The target is 7,8-dihydroneopterin aldolase from Maricaulaceae.

Target sequence: MKLEPVRPGAAPAARPAHAGERTSVRVRGLRLEAEVGVYDSERGRRQPVRIDLTAEVDASAASPSGRLAEAVNYAALAETVRQIVLSRHHDLLEDLAQLIADTLFADPRITRLNLEIDKLTALDDADSVGVTLERWR

Starting nanobody, numbered sequentially along its chain: QVQLVQSGGGLVQAGGSLRLSCAASVRDFESYNMGWYRQAPGKQRELVADIFQGGTTIYADSGKGRFTISRDNAKNTVYLQMNRLKPEDTAVYYCHALTIAYGGEKAWGQGTQVTVSS

Computed backbone of the complex, before any changes:
């Protein structure tokens, strides 16, 4: 998914503030082959995981001129998550979720995060099992 | 445009150490996720270490315990200290920069050869 910046008309104008409005950027269904889990059968091999994240962005922190700080980049979010997940073996999905959240929340423009991490083949009779983390400031 | 200029590679004996440096020409360096990747001949480029906005670090298993990533936001520079080097650490090492800001881009340094002789 890609976003193009909003272009002002003939002369740049500040975007008006909107009370009662929230904007979120999301990555749904990010599929990765990851080393996760505490069981001996999970070590040394990768398993399919799916990651969904939604990040609420503070529009008031964005530059009125449409500069880089105005929005959160979907592709960069996904790449950041990919780098964290694929960096090493993660024993607990809960700890992986905390690490992702800590990393993303270092950017003050992100005000709320919903993150789901699912193992897709851990139980034969379930579509998936996993954890959900929600954080806000 | 983000430009990344690397230094510090070279030839070193097994068991030795090297420190890689990467200077970034950006206005808002502290908002960037910085990292190091490496690519050995015939292999895919792989993560070595990341240091994210806010200072959180991630290390790949291959260098865990031997490599340390750090950043100096005042100098717009990220470092990789590599200790107890092994011949399998031989690769071209690439500095990497990424911001999650809209319009932010992924940028790579020019690459620095590290050769570890046995």
């Amino acid at each position: 998914m890609k976003l193009e910046p909003v272009r002002p008309g003939a002369a740049p104008a500040a975007r008006p503030a909107h009370a009662g409005e929230r904007t979120s950027v999301r990555v749904r269904g990010l599929r990765l082959e990851a080393e996760v889990g505490v069981y001996d059968s999970e070590r040394g091999r990768r398993q399919p995981v799916r990651i969904d994240l939604t990040a609420e962005v503070d529009a008031s922190a964005a530059s009125p001129s449409g500069r880089l700080a105005e929005a959160v980049n979907y592709a960069a979010l996904a790449e950041t998550v990919r780098q964290i997940v694929l960096s090493r073996h993660h024993d607990l999905l809960e700890d992986l979720a905390q690490l992702i959240a800590d990393t993303l929340f270092a950017d003050p423009r992100i005000t709320r995060l919903n993150l789901e991490i699912d193992k897709l083949t851990a139980l034969d009779d379930a579509d998936s099992v996993g954890v959900t983390l929600e954080r806000w400031r | 445009q983000v430009q990344l200029v690397q230094s510090g590679g070279g030839l070193v004996q097994a068991g030795g150490s090297l420190r890689l440096s990467c200077a970034a020409s950006v206005r808002d360096f502290e908002s960037y996720n910085m990292g190091w990747y490496r690519q050995a001949p015939g292999k895919q480029r792989e993560l070595v270490a990341d240091i994210f906005q806010g200072g959180t670090t991630i290390y790949a298993d291959s260098g865990k315990g031997r490599f340390t990533i750090s950043r100096d936001n005042a100098k717009n520079t990220v470092y990789l200290q590599m200790n107890r080097l092994k011949p399998e650490d031989t690769a071209v090492y690439y500095c990497h920069a990424l911001t999650i800001a809209y319009g932010g881009e992924k940028a790579w340094g020019q690459g620095t050869q590290v050769t570890v002789s046995s």

All structures and binding effects here, however plausible, are computed rather than measured.

## Position 100

What is the net effect on binding of swapping I to L at position 100, in the binder's CDR3? A predicted gain, so this mutant becomes the template, the design that later swaps build on. Both residues form a backbone hydrogen bond with target N73 and rest against target A76, L77 and D107. Leucine's branching may fit better, but the unchanged contacts cannot tell us.

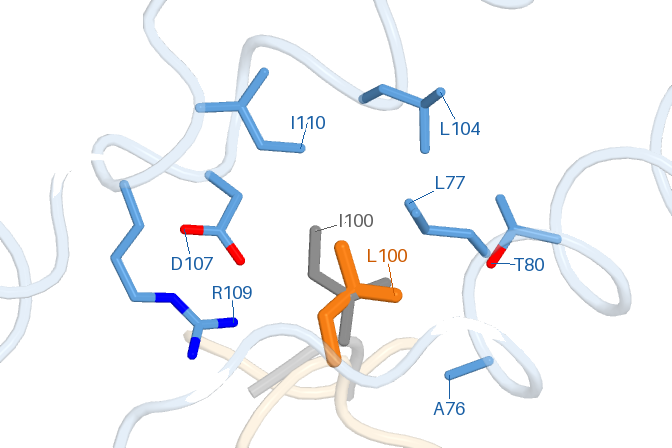
I to L at position 100 near target A76, L77 and D107, with the old side chain gray, the new one orange and target residues blue. Each close-up shows one of several predicted models, with close polar atoms joined by dashes; the text goes by what most predictions agree on, which may be fewer bonds.

## Position 96

Does H to Y at position 96, in CDR3, loosen the binder's hold? No, the predicted hold is about the same. Histidine only grazes target Q83, whereas tyrosine hydrogen-bonds to it. The extra bond brings no clear benefit, and the template keeps H96.

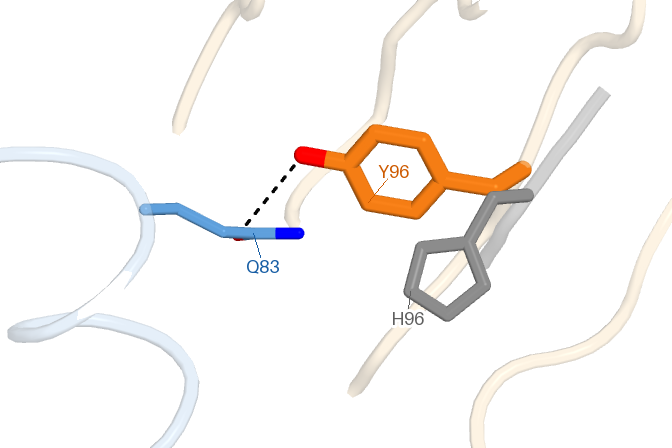
H to Y at position 96, beside target Q83.

## Position 52

Is the mutant with F to Y at position 52, in CDR2, a stronger binder? No, it is predicted to bind about as well, so F52 stays. Either ring lies against target T80, I84 and T103, suggesting that the ring matters more than the hydroxyl. Elsewhere, binder N33 loses its hydrogen bond to target T80, while binder K106 meets target E79.

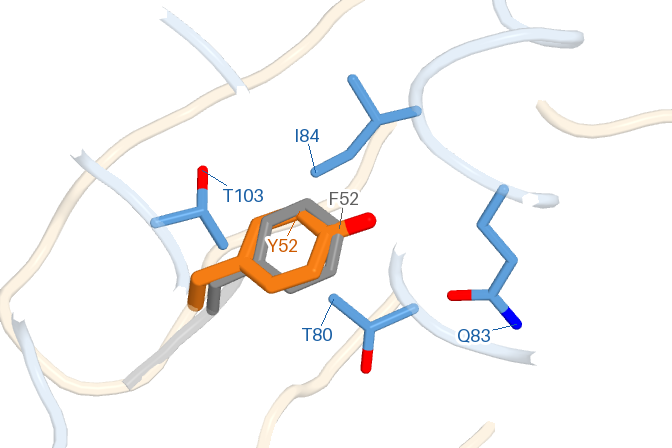
F to Y at position 52, with target T80, I84 and T103.

## Position 103

Would G to L at position 103, in CDR3, bind better or worse than the template? Neither, by prediction, and the swap is dropped. Glycine skims target N73, while leucine reaches target L68. Binder K106 gains contact with target E79, but binder Y102 leaves target E70, so the changes may cancel.

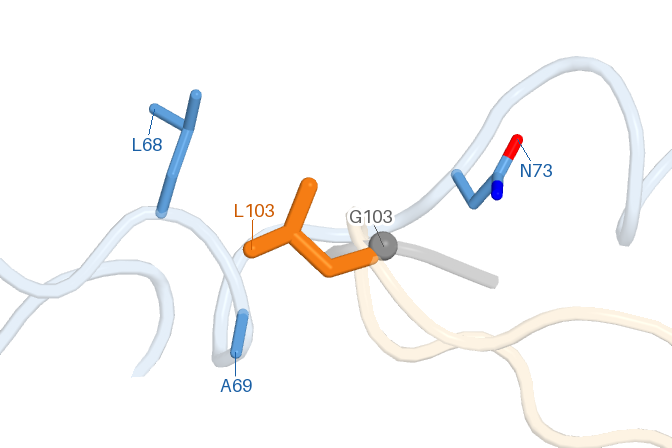
G to L at position 103, with target L68, A69 and N73.

## Position 54

What does G to I at position 54, in CDR2, do to binding overall? It causes a large predicted loss, and G54 stays. Glycine just brushes target A106, and the mutant cannot be placed reliably on the target. A branched side chain may lack room here, or the loop may need glycine's backbone freedom.

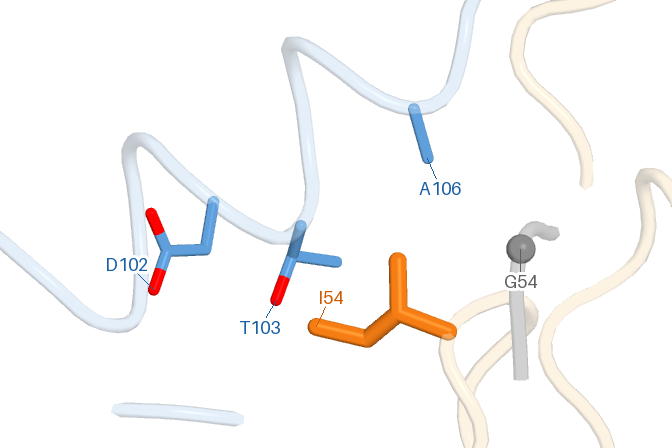
G to I at position 54, with target D102, T103 and A106.

## Position 56

Does T to N at position 56, in CDR2, weaken the hold? No, the modelled hold is essentially unaffected, and the template stands. Threonine lightly touches target L99 and T103, and asparagine is just as tenuous against target D102 and T103. Neither small polar residue seems to contribute much.

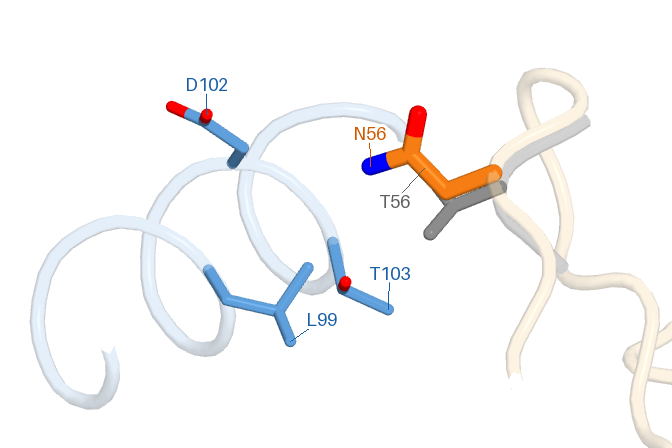
T to N at position 56, with target L99, D102 and T103.

## Positions 33, 54 and 102

Do N to T at position 33 (CDR1), G to V at position 54 and Y to S at position 102 (CDR3) make a stronger binder? No, a far weaker one is predicted, and all three are discarded. In the template, N33 hydrogen-bonds to target T80, and Y102 lies along target A69 and E70 with a backbone bond to target A71. The mutant has no trustworthy binding arrangement. Replacing G54 is a suspect, given the isoleucine result, but the swaps cannot be separated.

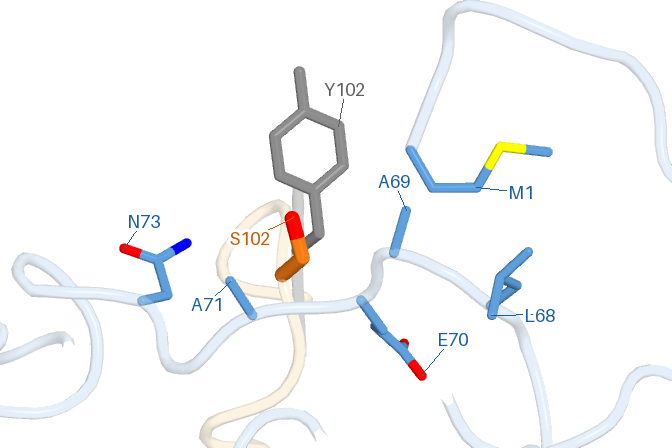
Y to S at position 102, with target A69, E70 and A71.

## Position 101

Would A to L at position 101, in CDR3, improve or worsen binding? Neither, as modelled, so A101 remains. Alanine sits at the fringe of target A71, N73 and R109. Leucine leans on R109, though it offers nothing to that residue's charge, and binder Y102 loses touch with target E70.

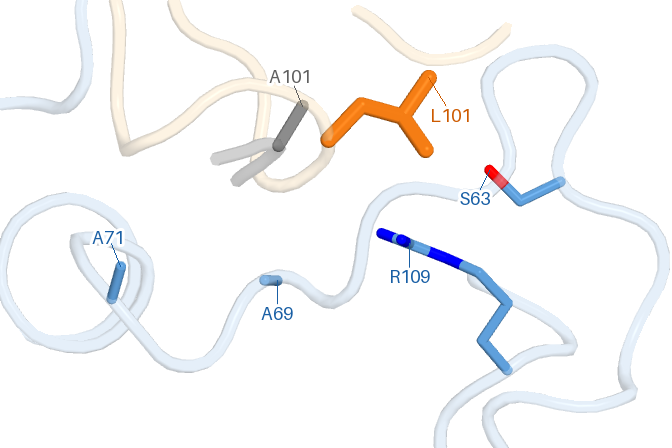
A to L at position 101, with target A71 and R109.

## Positions 53, 101 and 106

What is the net effect of Q to F at position 53 (CDR2), A to D at position 101 and K to E at position 106 (CDR3)? None is predicted, and the template is unchanged. F53 keeps glutamine's contacts with target A106 and D107 and adds target P64. D101 forms a salt bridge with target R109 and a hydrogen bond with target S65. However, E106 puts a negative charge near target E79, where lysine had no lasting contact, and this repulsion may offset the gains.

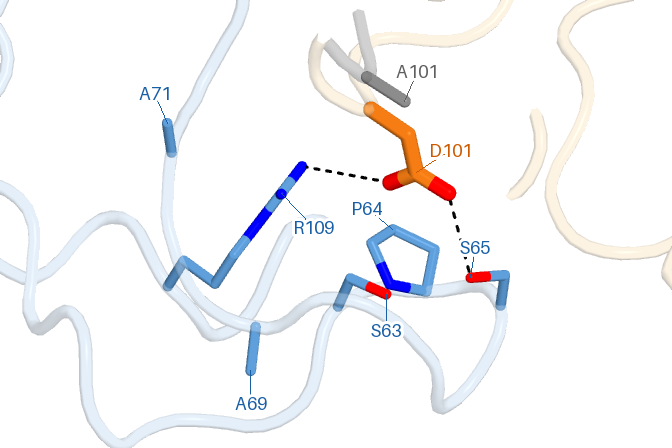
A to D at position 101, with target S65 and R109.

## Position 102

Does Y to M at position 102 reduce the binder's hold? No, the predicted hold becomes firmer, and this mutant is the new template. Tyrosine's contacts with target A69, E70 and A71 give way to a backbone hydrogen bond to target N73. Binder K106 meets target E79, yet binder N33 and Y37 lose their hydrogen bonds to target T80 and Q83. Flexible methionine may let the loop settle differently, but the contacts do not readily explain the gain.

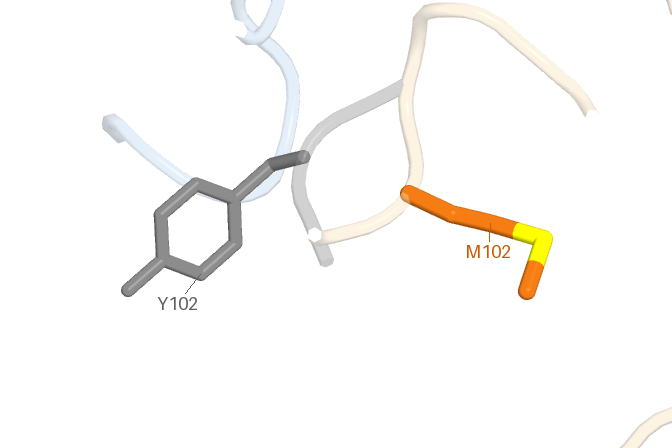
Y to M at position 102, with the old binder laid onto the new pose and no target residue close enough to draw.

## Position 104

Is the mutant with G to R at position 104, in CDR3, a stronger binder? No, it is predicted to be weaker and is set aside. Glycine lies lightly against target N73, A75 and A76, while arginine finds no steady partner. Binder Y37 regains its bond to target Q83, but binder K106 leaves target E79. The long side chain may disturb a close approach of the loop.

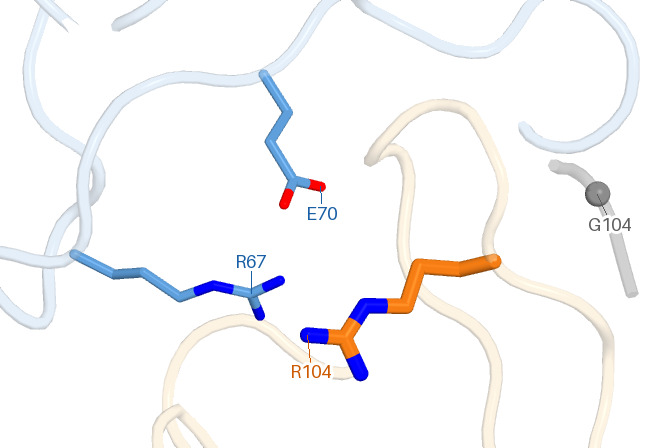
G to R at position 104 near target R67 and E70, with the old binder laid onto the new pose.

## Position 103 again

Would G to L at position 103 bind better or worse than the present template? Worse, in the prediction, so glycine stays. Leucine trades faint contacts with target N73 and A75 for packing against target A69. Several hydrogen bonds appear elsewhere, so the contacts do not account for the loss. The same swap was neutral beside Y102, suggesting that its effect depends on its neighbor.

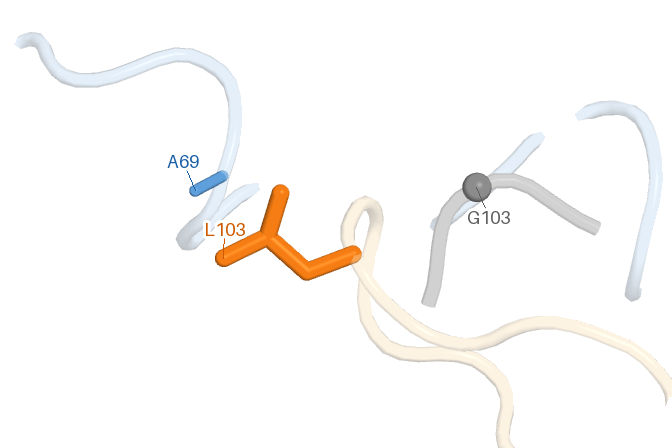
G to L at position 103 near target A69, with the old binder laid onto the new pose.

## Positions 50, 53 and 101

How does binding change with D to E at position 50 (CDR2), Q to R at position 53 and A to D at position 101? There is a predicted net gain, and all three enter the template. The longer E50 hydrogen-bonds to target Q83, which aspartate scarcely reached. R53 adds a salt bridge with target D107, despite sitting near the positive target R109, and D101 pairs with R109. Binder Y37 and L98 also recover contacts with target Q83 and A76, respectively. Complementary charges plausibly help, but no single swap can take the credit.

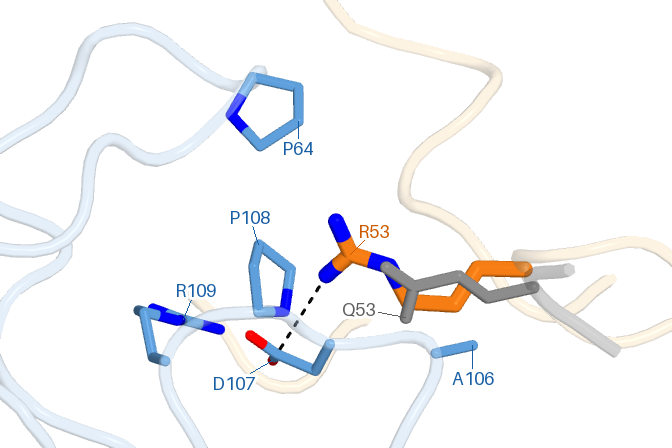
Q to R at position 53, with target A106, D107 and R109.

## Position 28

Does D to N at position 28, in CDR1, loosen the hold? No, the computed hold hardly changes, and D28 is kept. Aspartate rests on target S65, while asparagine has no stable contact and binder M102 picks up target A69. The S65 contact appears dispensable.

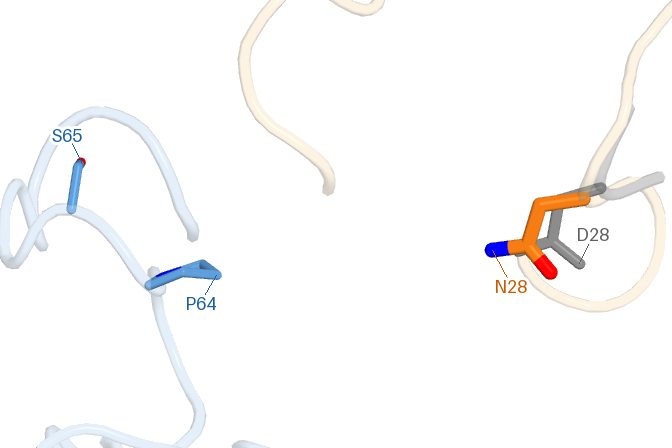
D to N at position 28, with target P64 and S65.

## Position 53

Does R to Y at position 53 make a stronger binder? No, predicted binding is similar, and R53 remains. Tyrosine gives up the salt bridge with target D107, but still covers target A106 and D107, reaches target P64 and avoids repelling target R109. Elsewhere, binder S31 gains contacts while binder I58 and L100 lose some. The salt bridge therefore looks replaceable.

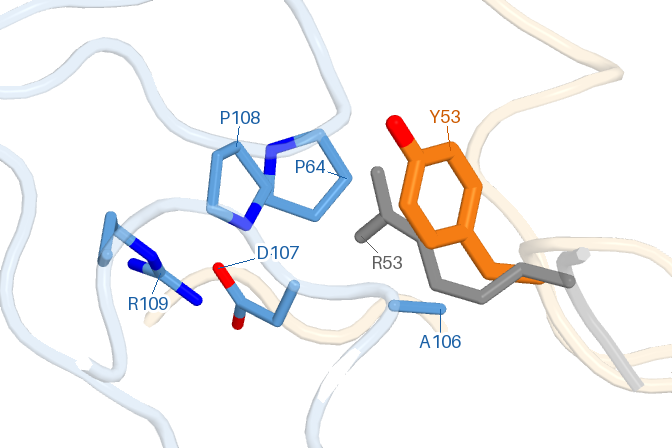
R to Y at position 53, with target P64, D107 and R109.

## Positions 58, 98 and 103

Would I to F at position 58 (CDR2), L to F at position 98 (CDR3) and G to R at position 103 bind better or worse than the template? Far worse, by prediction, and none is kept. In the template, I58 nestles against target I84 and S87, L98 against target A76 and E79, and G103 grazes target N73. The mutant finds no dependable pose. Every swap adds bulk, so crowding is plausible, though the culprit is unknown.

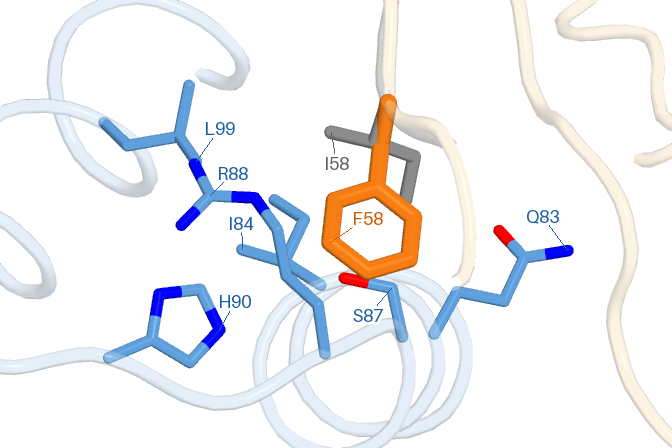
I to F at position 58 near target I84 and S87, with the mutant laid onto the template's pose.

## Position 56 again

What is the net effect of T to I at position 56? A predicted gain, and the swap is kept. Threonine hardly reaches target L99 and T103, whereas isoleucine packs against target D102. Binder L47 also meets target Q83, although binder K106 loses a salt bridge with target E79. Since asparagine was neutral in an earlier template, a larger nonpolar surface may be what helps.

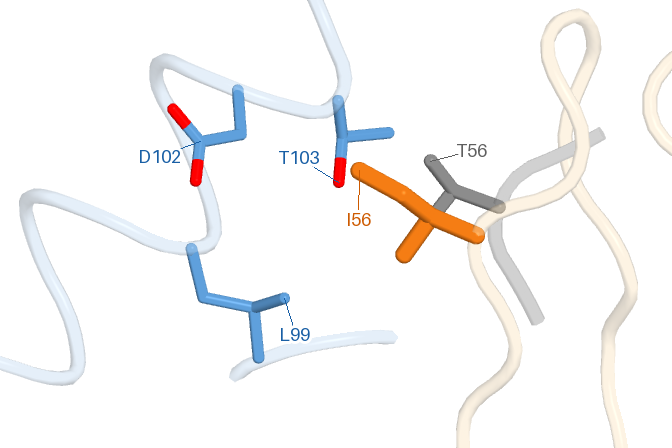
T to I at position 56, with target L99, D102 and T103.

## What the predictions favor

This last mutant is the best overall, predicted to bind far better than the start through a confidently modelled interface. It carries E50, R53, I56, L100, D101 and M102.

Final sequence: QVQLVQSGGGLVQAGGSLRLSCAASVRDFESYNMGWYRQAPGKQRELVAEIFRGGITIYADSGKGRFTISRDNAKNTVYLQMNRLKPEDTAVYYCHALTLDMGGEKAWGQGTQVTVSS

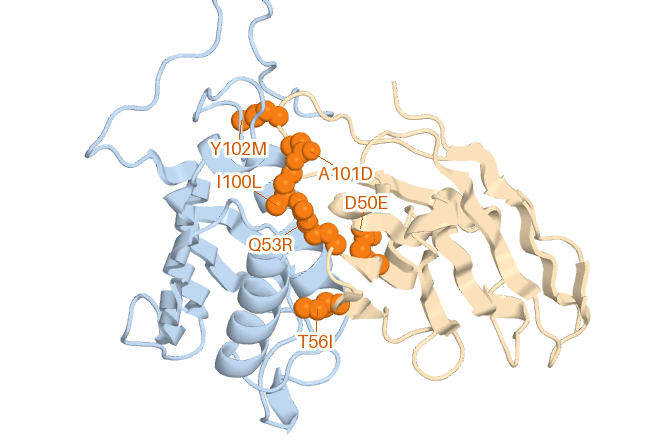
The final complex, with the target pale blue, the binder pale orange and side chains that differ from the start as orange spheres.

The predictions favor nonpolar side chains against the target's helices: an aromatic ring at binder position 52 over target T80, I84 and T103, isoleucines at 56 and 58, and leucines at 98 and 100 around target A76. Binder L100 also holds target N73 through its backbone, and methionine is preferred to tyrosine at 102.

Polar partners complete the modelled interface. Binder Y37 and E50 hydrogen-bond to target Q83, and binder D101 pairs with target R109, although E50 and D101 improved the design only as part of a group. Binder position 53 accepts arginine or tyrosine over target A106 and D107.

The predictions argue against replacing the binder's glycines with bulky residues, above all at 54, but also at 104 and, beside M102, at 103. Enlarging 58, 98 and 103 together is also disfavored, and an extra contact alone is no assurance of better predicted binding.